# Mutations in a nanobody against bacterial acyl carrier protein

Target, bacterial acyl carrier protein: MMTAVEDRIYRVVSDIMGVPVGEINDESSPDTIAAWESLSHISLVLGLEAEFGISLDPEDVLEMLSVGLIKTILSEKVAA

Starting nanobody, numbered sequentially like the target: QVQLQESGGGLEQAGDSLRLSCAASGLTLSKNNIGWFRQAPGKEREFVAYITRRRGITYYTNSVKGRFTISRDNAKNTVYLQMNSLKPEDTAVYYCARHTGYGLPLPAEYYDYWGQGTQVTVSS

This is the structural model for those sequences.
Amino acid sequence: MMTAVEDRIYRVVSDIMGVPVGEINDESSPDTIAAWESLSHISLVLGLEAEFGISLDPEDVLEMLSVGLIKTILSEKVAA
Amino acid sequence: QVQLQESGGGLEQAGDSLRLSCAASGLTLSKNNIGWFRQAPGKEREFVAYITRRRGITYYTNSVKGRFTISRDNAKNTVYLQMNSLKPEDTAVYYCARHTGYGLPLPAEYYDYWGQGTQVTVSS
């Protein structure tokens, strides 16, 4: 049901936000996860960079506003 | 000099639709991340909607998802907020603003140019 890349994204979000991985979905966002705020958002970006060995520029960060959007942006970075 | 100007506010009834416009001079809106905020009397300014310059990604606060749509017309250098299914709790002064490009996208403190605001009043 979930790709290996999706599974890794969900686990990083789960670890950073303190939410069980099974409760994470594409609609998960700062509006649905109370722990998802400015500081934890920065931690999430760093965690994703470390997990995937990539760099996320400020424009990417400003567009990472849900797990679904994160998946879209990371798929572009990993495929490149 | 940079100026943002909101227009299109008015008095509406619950269930009505209204479209706000944010026109810019001295600033190309398609090259900037743009947000809409609103402020009800006695409350802090709150985030409503956001559109990004790179991918045109849109994001909405939960209370307006499915009812409000942010969009951009690059030829007219204008950003719009389409407000459908209006509720009395949508009553506020609505502001458009330019994101600095630094910090986070939702907190108002990261926006440096603001319009004058347009009043939207929704009666029950």

All structures and binding changes here were computed predictions, and none was measured.

1. Swapping in R54D+G103E left a far weaker predicted binder than the starting design. Binder R54, in CDR2, had formed salt bridges with target D57 and D60, while G103, in CDR3, only grazed target L62. The variant could not be placed reliably. Adding carboxylates near an acidic surface probably caused repulsion, though the two mutations were not separated.

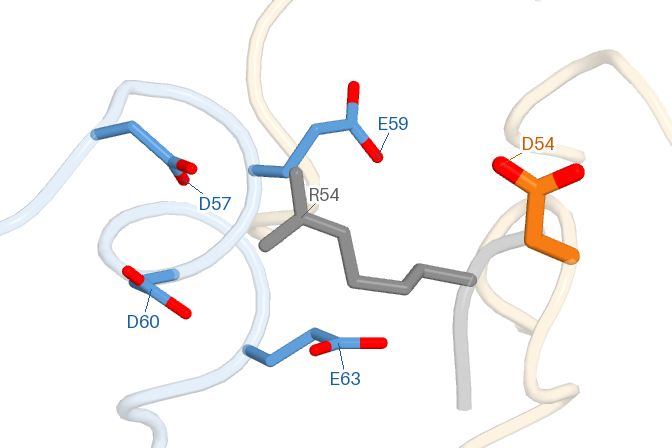
R54D, laid onto the earlier design's pose near target D57, E59, D60 and E63, with the old side chain gray, the new one orange and target residues blue. In every panel, a dashed line is a polar contact in that particular model; some don't hold up in repeat predictions, and the text doesn't count them.

2. N33K+R55E sharply weakened predicted binding. Binder N33, in CDR1, had been peripheral, but R55 in CDR2 had paired with target D60, E63 and E76. No dependable complex emerged. A glutamate amid those acids was the likelier culprit, although the lysine may have contributed.

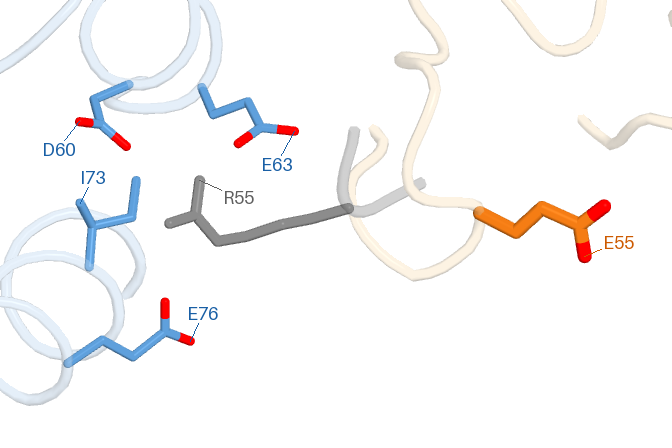
R55E, overlaid on the earlier design's pose, with target D60, E63, I73 and E76.

3. The way I read the prediction, R54N+I57V was a non-event for binding. Binder N54 gave up the salt bridges to target D57 and D60 but still rested against E59. The smaller valine at binder position 57, also in CDR2, kept the contacts with target E63 and L69. Apparently the charge at position 54 was dispensable here.

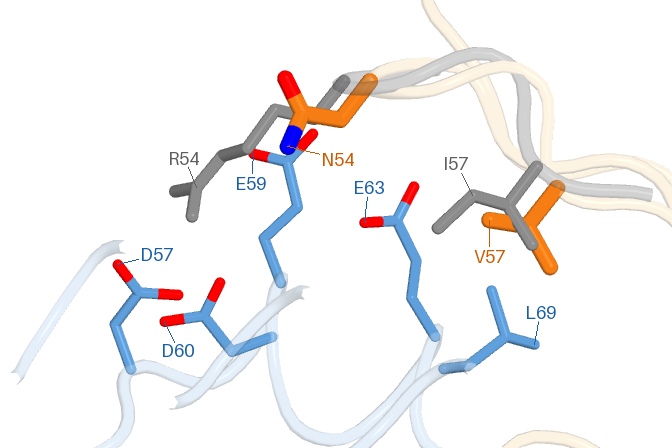
R54N+I57V with target D57, E59, D60, E63 and L69.

4. When T52R was introduced into the current lead, still the starting design, predicted binding declined steeply. Binder T52, in CDR2, had sat against target E63 and hydrogen-bonded to it, whereas the variant found no convincing position. Arginine might seem a natural partner for glutamate, but it was probably too long for a site that suited a compact hydroxyl side chain.

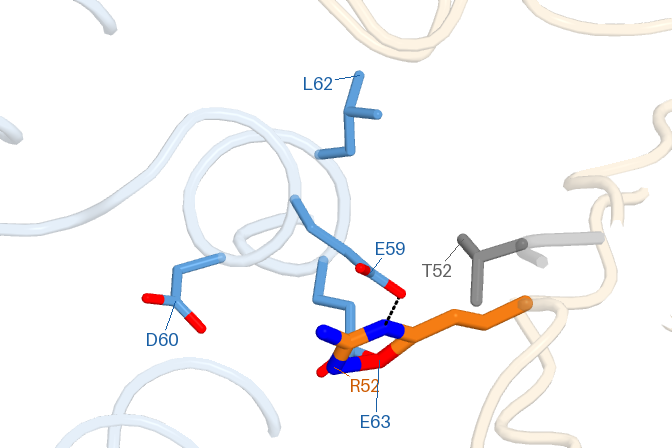
T52R with target E59, D60, L62 and E63.

5. The Y59S variant was predicted to engage the target about as strongly as the current lead did. Serine at this CDR2 position lost the tyrosine's hydrogen bond to target D31 but stayed in contact with target L65, and binder R54 gained a salt bridge to target E59. Either the aromatic side chain contributed little or the new pairing compensated.

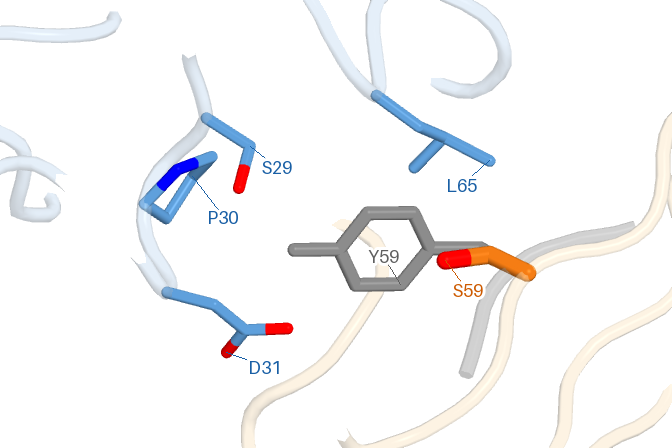
Y59S with target S29, P30, D31 and L65.

6. With I57F, binding was expected to increase relative to the current lead. Isoleucine had touched target E63 and L69; phenylalanine kept both and extended to T72 and I73, while binder R55 also settled against target I73. The broader ring probably covered more of this largely nonpolar helical surface. This variant became the current lead.

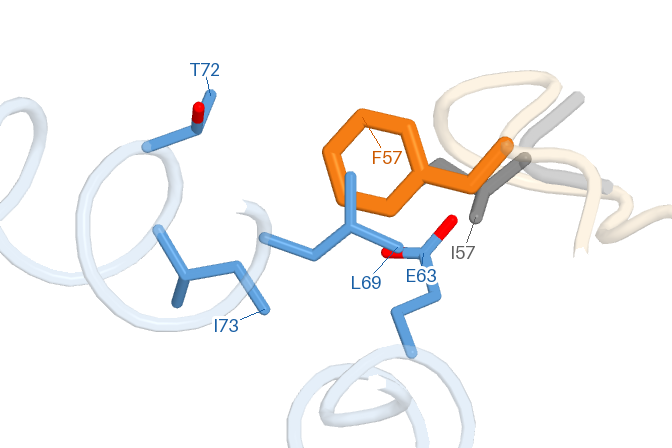
I57F with target E63, L69, T72 and I73.

7. Swap in R55P, and the nanobody ended up a much weaker predicted binder, with no trustworthy placement. Proline removed the charge that had paired with target D60, E63 and E76. It also lacks an amide hydrogen and restricts the loop, which could have disrupted the backbone hydrogen bond to E63. This single mutation showed how sensitive binder position 55 was.

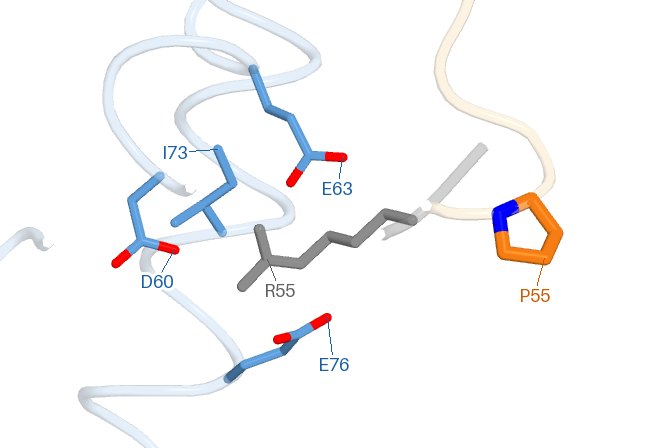
R55P, superimposed on the earlier design's pose, with target D60, E63, I73 and E76.

8. N33S+R53S weakened predicted binding. Binder R53, in CDR2, had lain against target E59 and formed a salt bridge with it, whereas serine only brushed E59 and E63. Binder S33 made no persistent contact, and binder Y50 lost a hydrogen bond to the backbone of target L62. Reduced coverage of E59 was a plausible cause, though both side chains had shrunk together.

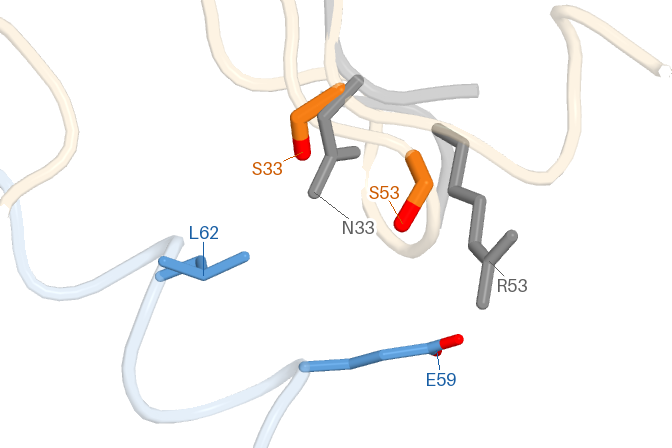
R53S+N33S with target E59 and L62.

9. As I saw it, R54P+R55K was a large predicted loss for binding. The binder's adjacent arginines had engaged target D57, D60, E63 and E76, and without them the docking became uncertain. Lysine kept a positive charge but lacked arginine's broad hydrogen-bonding head, while proline may have distorted CDR2. Either could have been responsible.

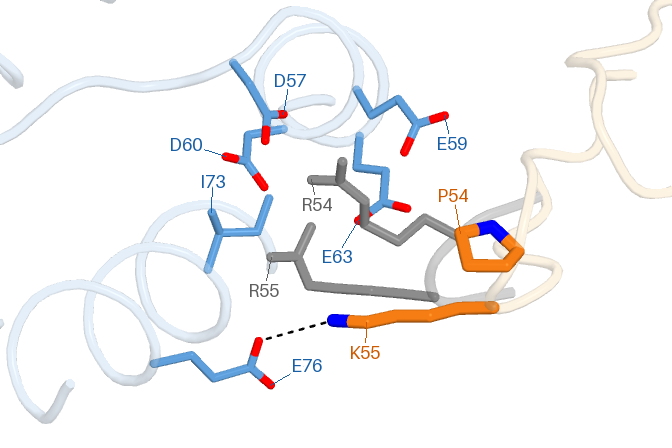
R55K+R54P with target D57, E59, D60, E63, I73 and E76.

10. When Y59D was introduced into the current lead, modelled binding held roughly steady. Binder Y59 had hydrogen-bonded to target S29 and D31. Aspartate lost those bonds and put a negative charge near D31, yet kept the contact with target L65. The contacts did not explain this tolerance, although it echoed Y59S.

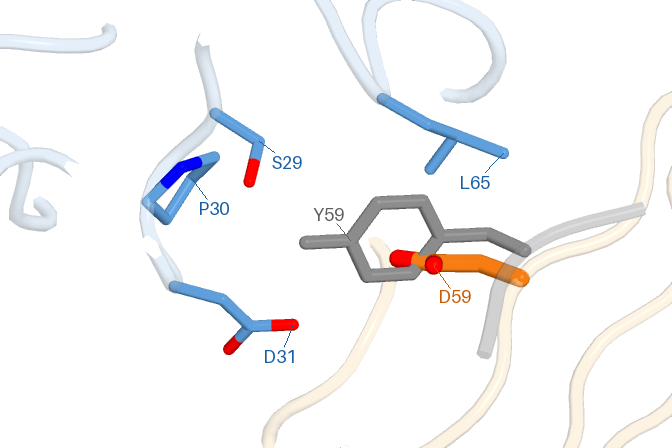
Y59D with target S29, P30, D31 and L65.

11. The F57I+P107R variant engaged the target less strongly than the current lead did, according to the prediction. Binder I57 no longer reached target T72 and I73, and R107 in CDR3 lost the proline's slight contact with target S38. Binder L104 gained contacts with target P30 and E37, but Y50, R53 and P105 of the binder all lost interactions. Since F57I undid the isolated gain of variant 6, it probably explained at least part of the decline.

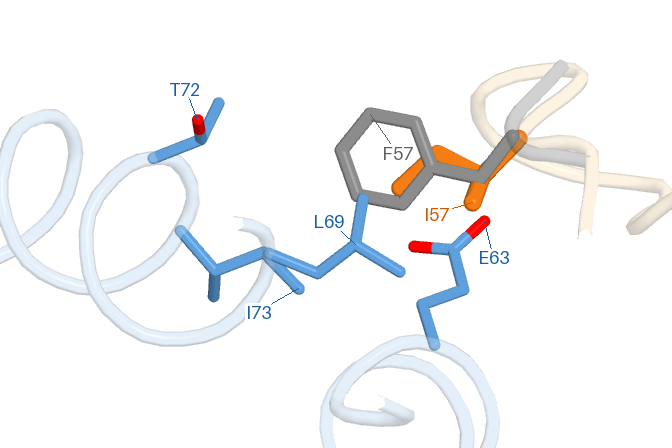
F57I with target E63, L69, T72 and I73.

12. Once R53W+T58F was in place, binding was expected to rise above that of the current lead. Binder W53 replaced the salt bridge to target E59 with a hydrogen bond and still lay against it, as suits an indole with a flat face and an NH donor. Binder position 58, in CDR2, stayed marginal, skimming target L65 instead of L69. Binder N33 gained a hydrogen bond to target E59, and binder Y102 met target P58. The contacts pointed toward the tryptophan, but neither mutation was tested alone. Both were carried forward.

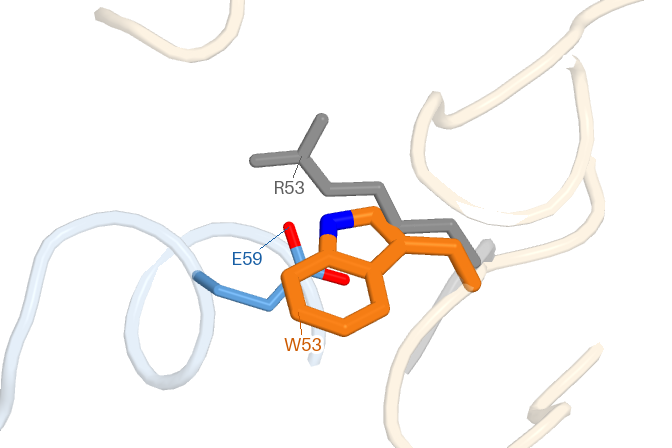
R53W with target E59.

13. Swapping in T52W+Y102F gave a far weaker predicted binder that could not be docked with confidence. Binder T52 had hydrogen-bonded to target E63, and Y102, in CDR3, had touched target P58. Y102F removed only a hydroxyl, so I suspected crowding by the tryptophan, consistent with T52R.

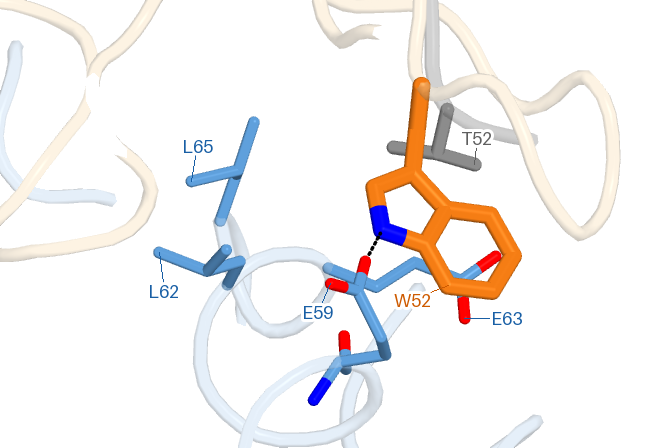
T52W with target E59, L62, E63 and L65.

14. N33T+R54K greatly weakened modelled binding. Binder T33 lost the asparagine's hydrogen bond to target E59, and binder Y102 left target P58. Binder K54 retained the salt bridges to target D57 and D60 but lay near the like charge of target K77. The earlier tolerance of R54N made me suspect position 33, though the background had changed and these contacts hardly explained so large a drop.

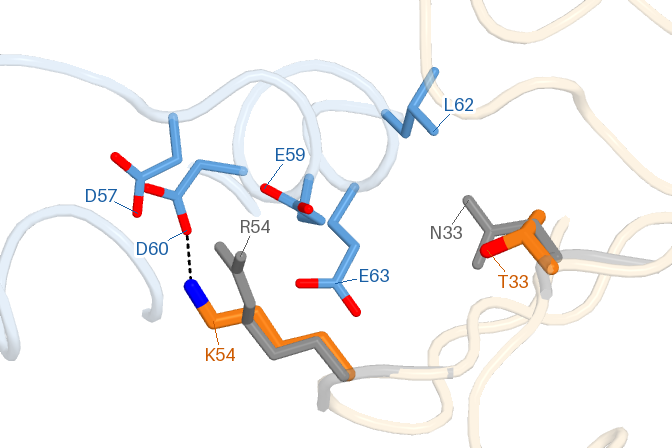
R54K+N33T with target D57, E59, D60, L62 and E63.

15. To my eye, W53R+F57V was a major loss for predicted binding. Binder R53 recovered its salt bridge to target E59, but V57 fell short of target T72 and I73, and binder N33 and Y102 lost their contacts with target E59 and P58. New contacts from binder N62 and L106 to target D31 and L65, respectively, did not make up for this. Removing both aromatics probably undid much of the earlier progress.

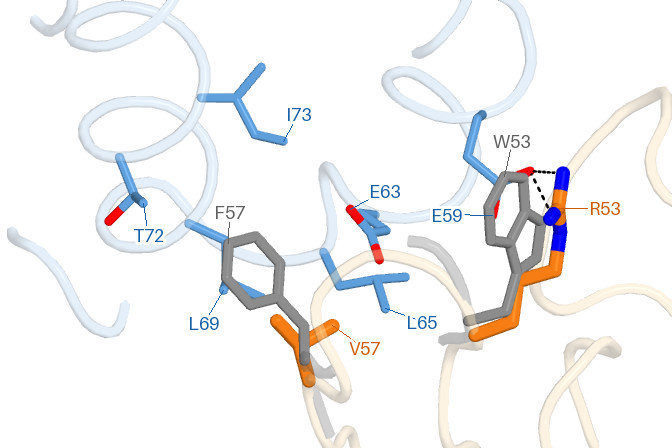
F57V+W53R with target E59, E63, L65, L69, T72 and I73.

16. When Y50M+G101V was introduced into the current lead, computed binding declined. Methionine at CDR2 position 50 kept the contact with target L65 but could not reproduce the tyrosine's hydrogen bond to the backbone of target L62. In CDR3, V101 met target P58 more fully than glycine had. Binder P105 lost target L62, while binder N33, L104 and Y110 gained contacts. This suggested a less favorable seating of CDR3, though the cause remained unresolved.

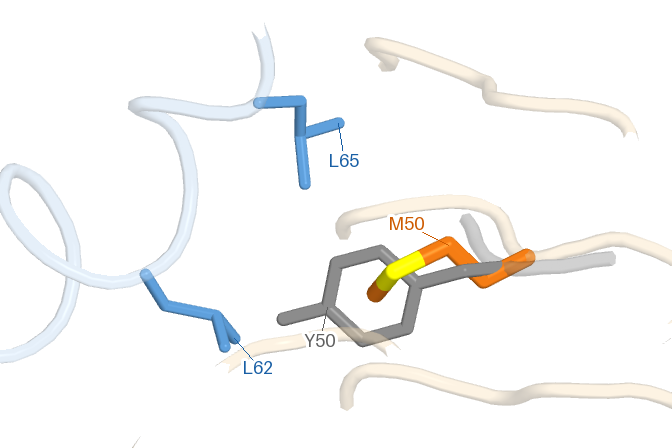
Y50M with target L62 and L65.

17. The Y50N+Y59R variant was predicted to engage the target more strongly than the current lead did. Binder R59 formed salt bridges with target E27 and D31 while keeping the hydrogen bond to S29 and the contact with L65. Binder framework residue K65 also paired with target E27, and W53 added a backbone hydrogen bond to target E59. Binder N50 lost the bond to target L62 and scarcely reached L65, and binder Y102 left target P58. Charge complementarity with the acidic loop was a plausible explanation, perhaps helped by room freed at position 50, but neither mutation was isolated. Both were kept.

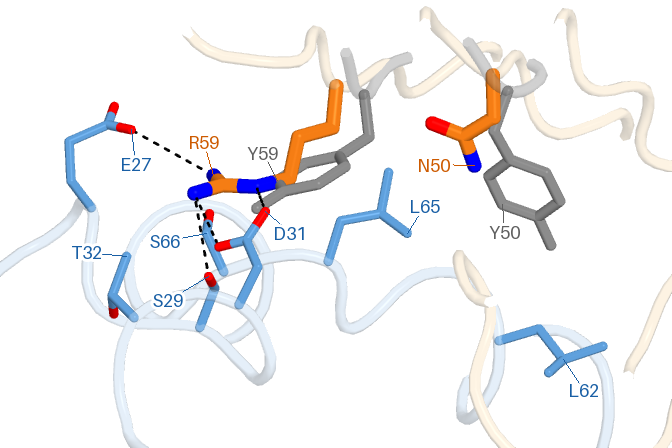
Y59R+Y50N with target E27, S29, D31, T32, L62, L65 and S66.

The best design overall was variant 17, carrying Y50N+R53W+I57F+T58F+Y59R. It had a confidently modelled interface and was predicted to bind far better than the starting nanobody.

Final design: QVQLQESGGGLEQAGDSLRLSCAASGLTLSKNNIGWFRQAPGKEREFVANITWRRGFFRYTNSVKGRFTISRDNAKNTVYLQMNSLKPEDTAVYYCARHTGYGLPLPAEYYDYWGQGTQVTVSS

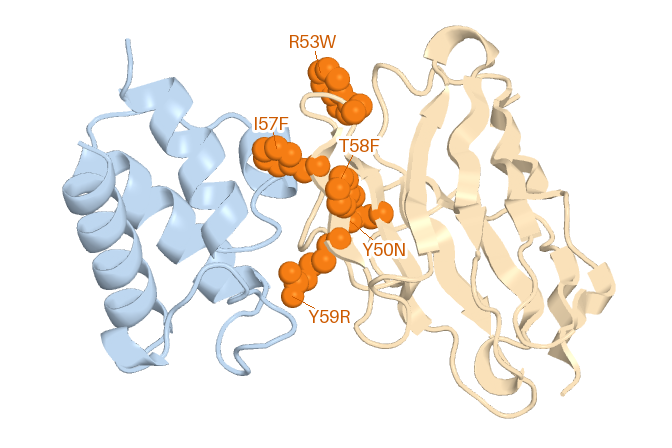
The whole final complex, with the target pale blue, the binder pale orange and side chains that differ from the start as orange spheres.

The predictions favored a binder led by CDR2, combining well-placed positive charge with aromatic coverage. At its center were a small hydrogen-bonding T52 against target E63 and R55 among target D60, E63 and E76. Phenylalanine at binder position 57, covering target L69, T72 and I73, was the only gain traced to a single mutation. Binder W53 with N33 around target E59, and binder R59 beside target E27 and D31, were favored as parts of paired changes. In CDR3, H99, L104 and P105 supplied contacts with target H41, L62 and L65, but were never varied.

The predictions argued against bulk at binder position 52, loss of arginine at 55, and a return to smaller aliphatic side chains at 57. Variants placing acids or prolines at 54 or 55 also fared badly. Salt bridges alone were a poor guide on this acidic target, since those at binder positions 53 and 54 could be given up without a predicted penalty in the right combination.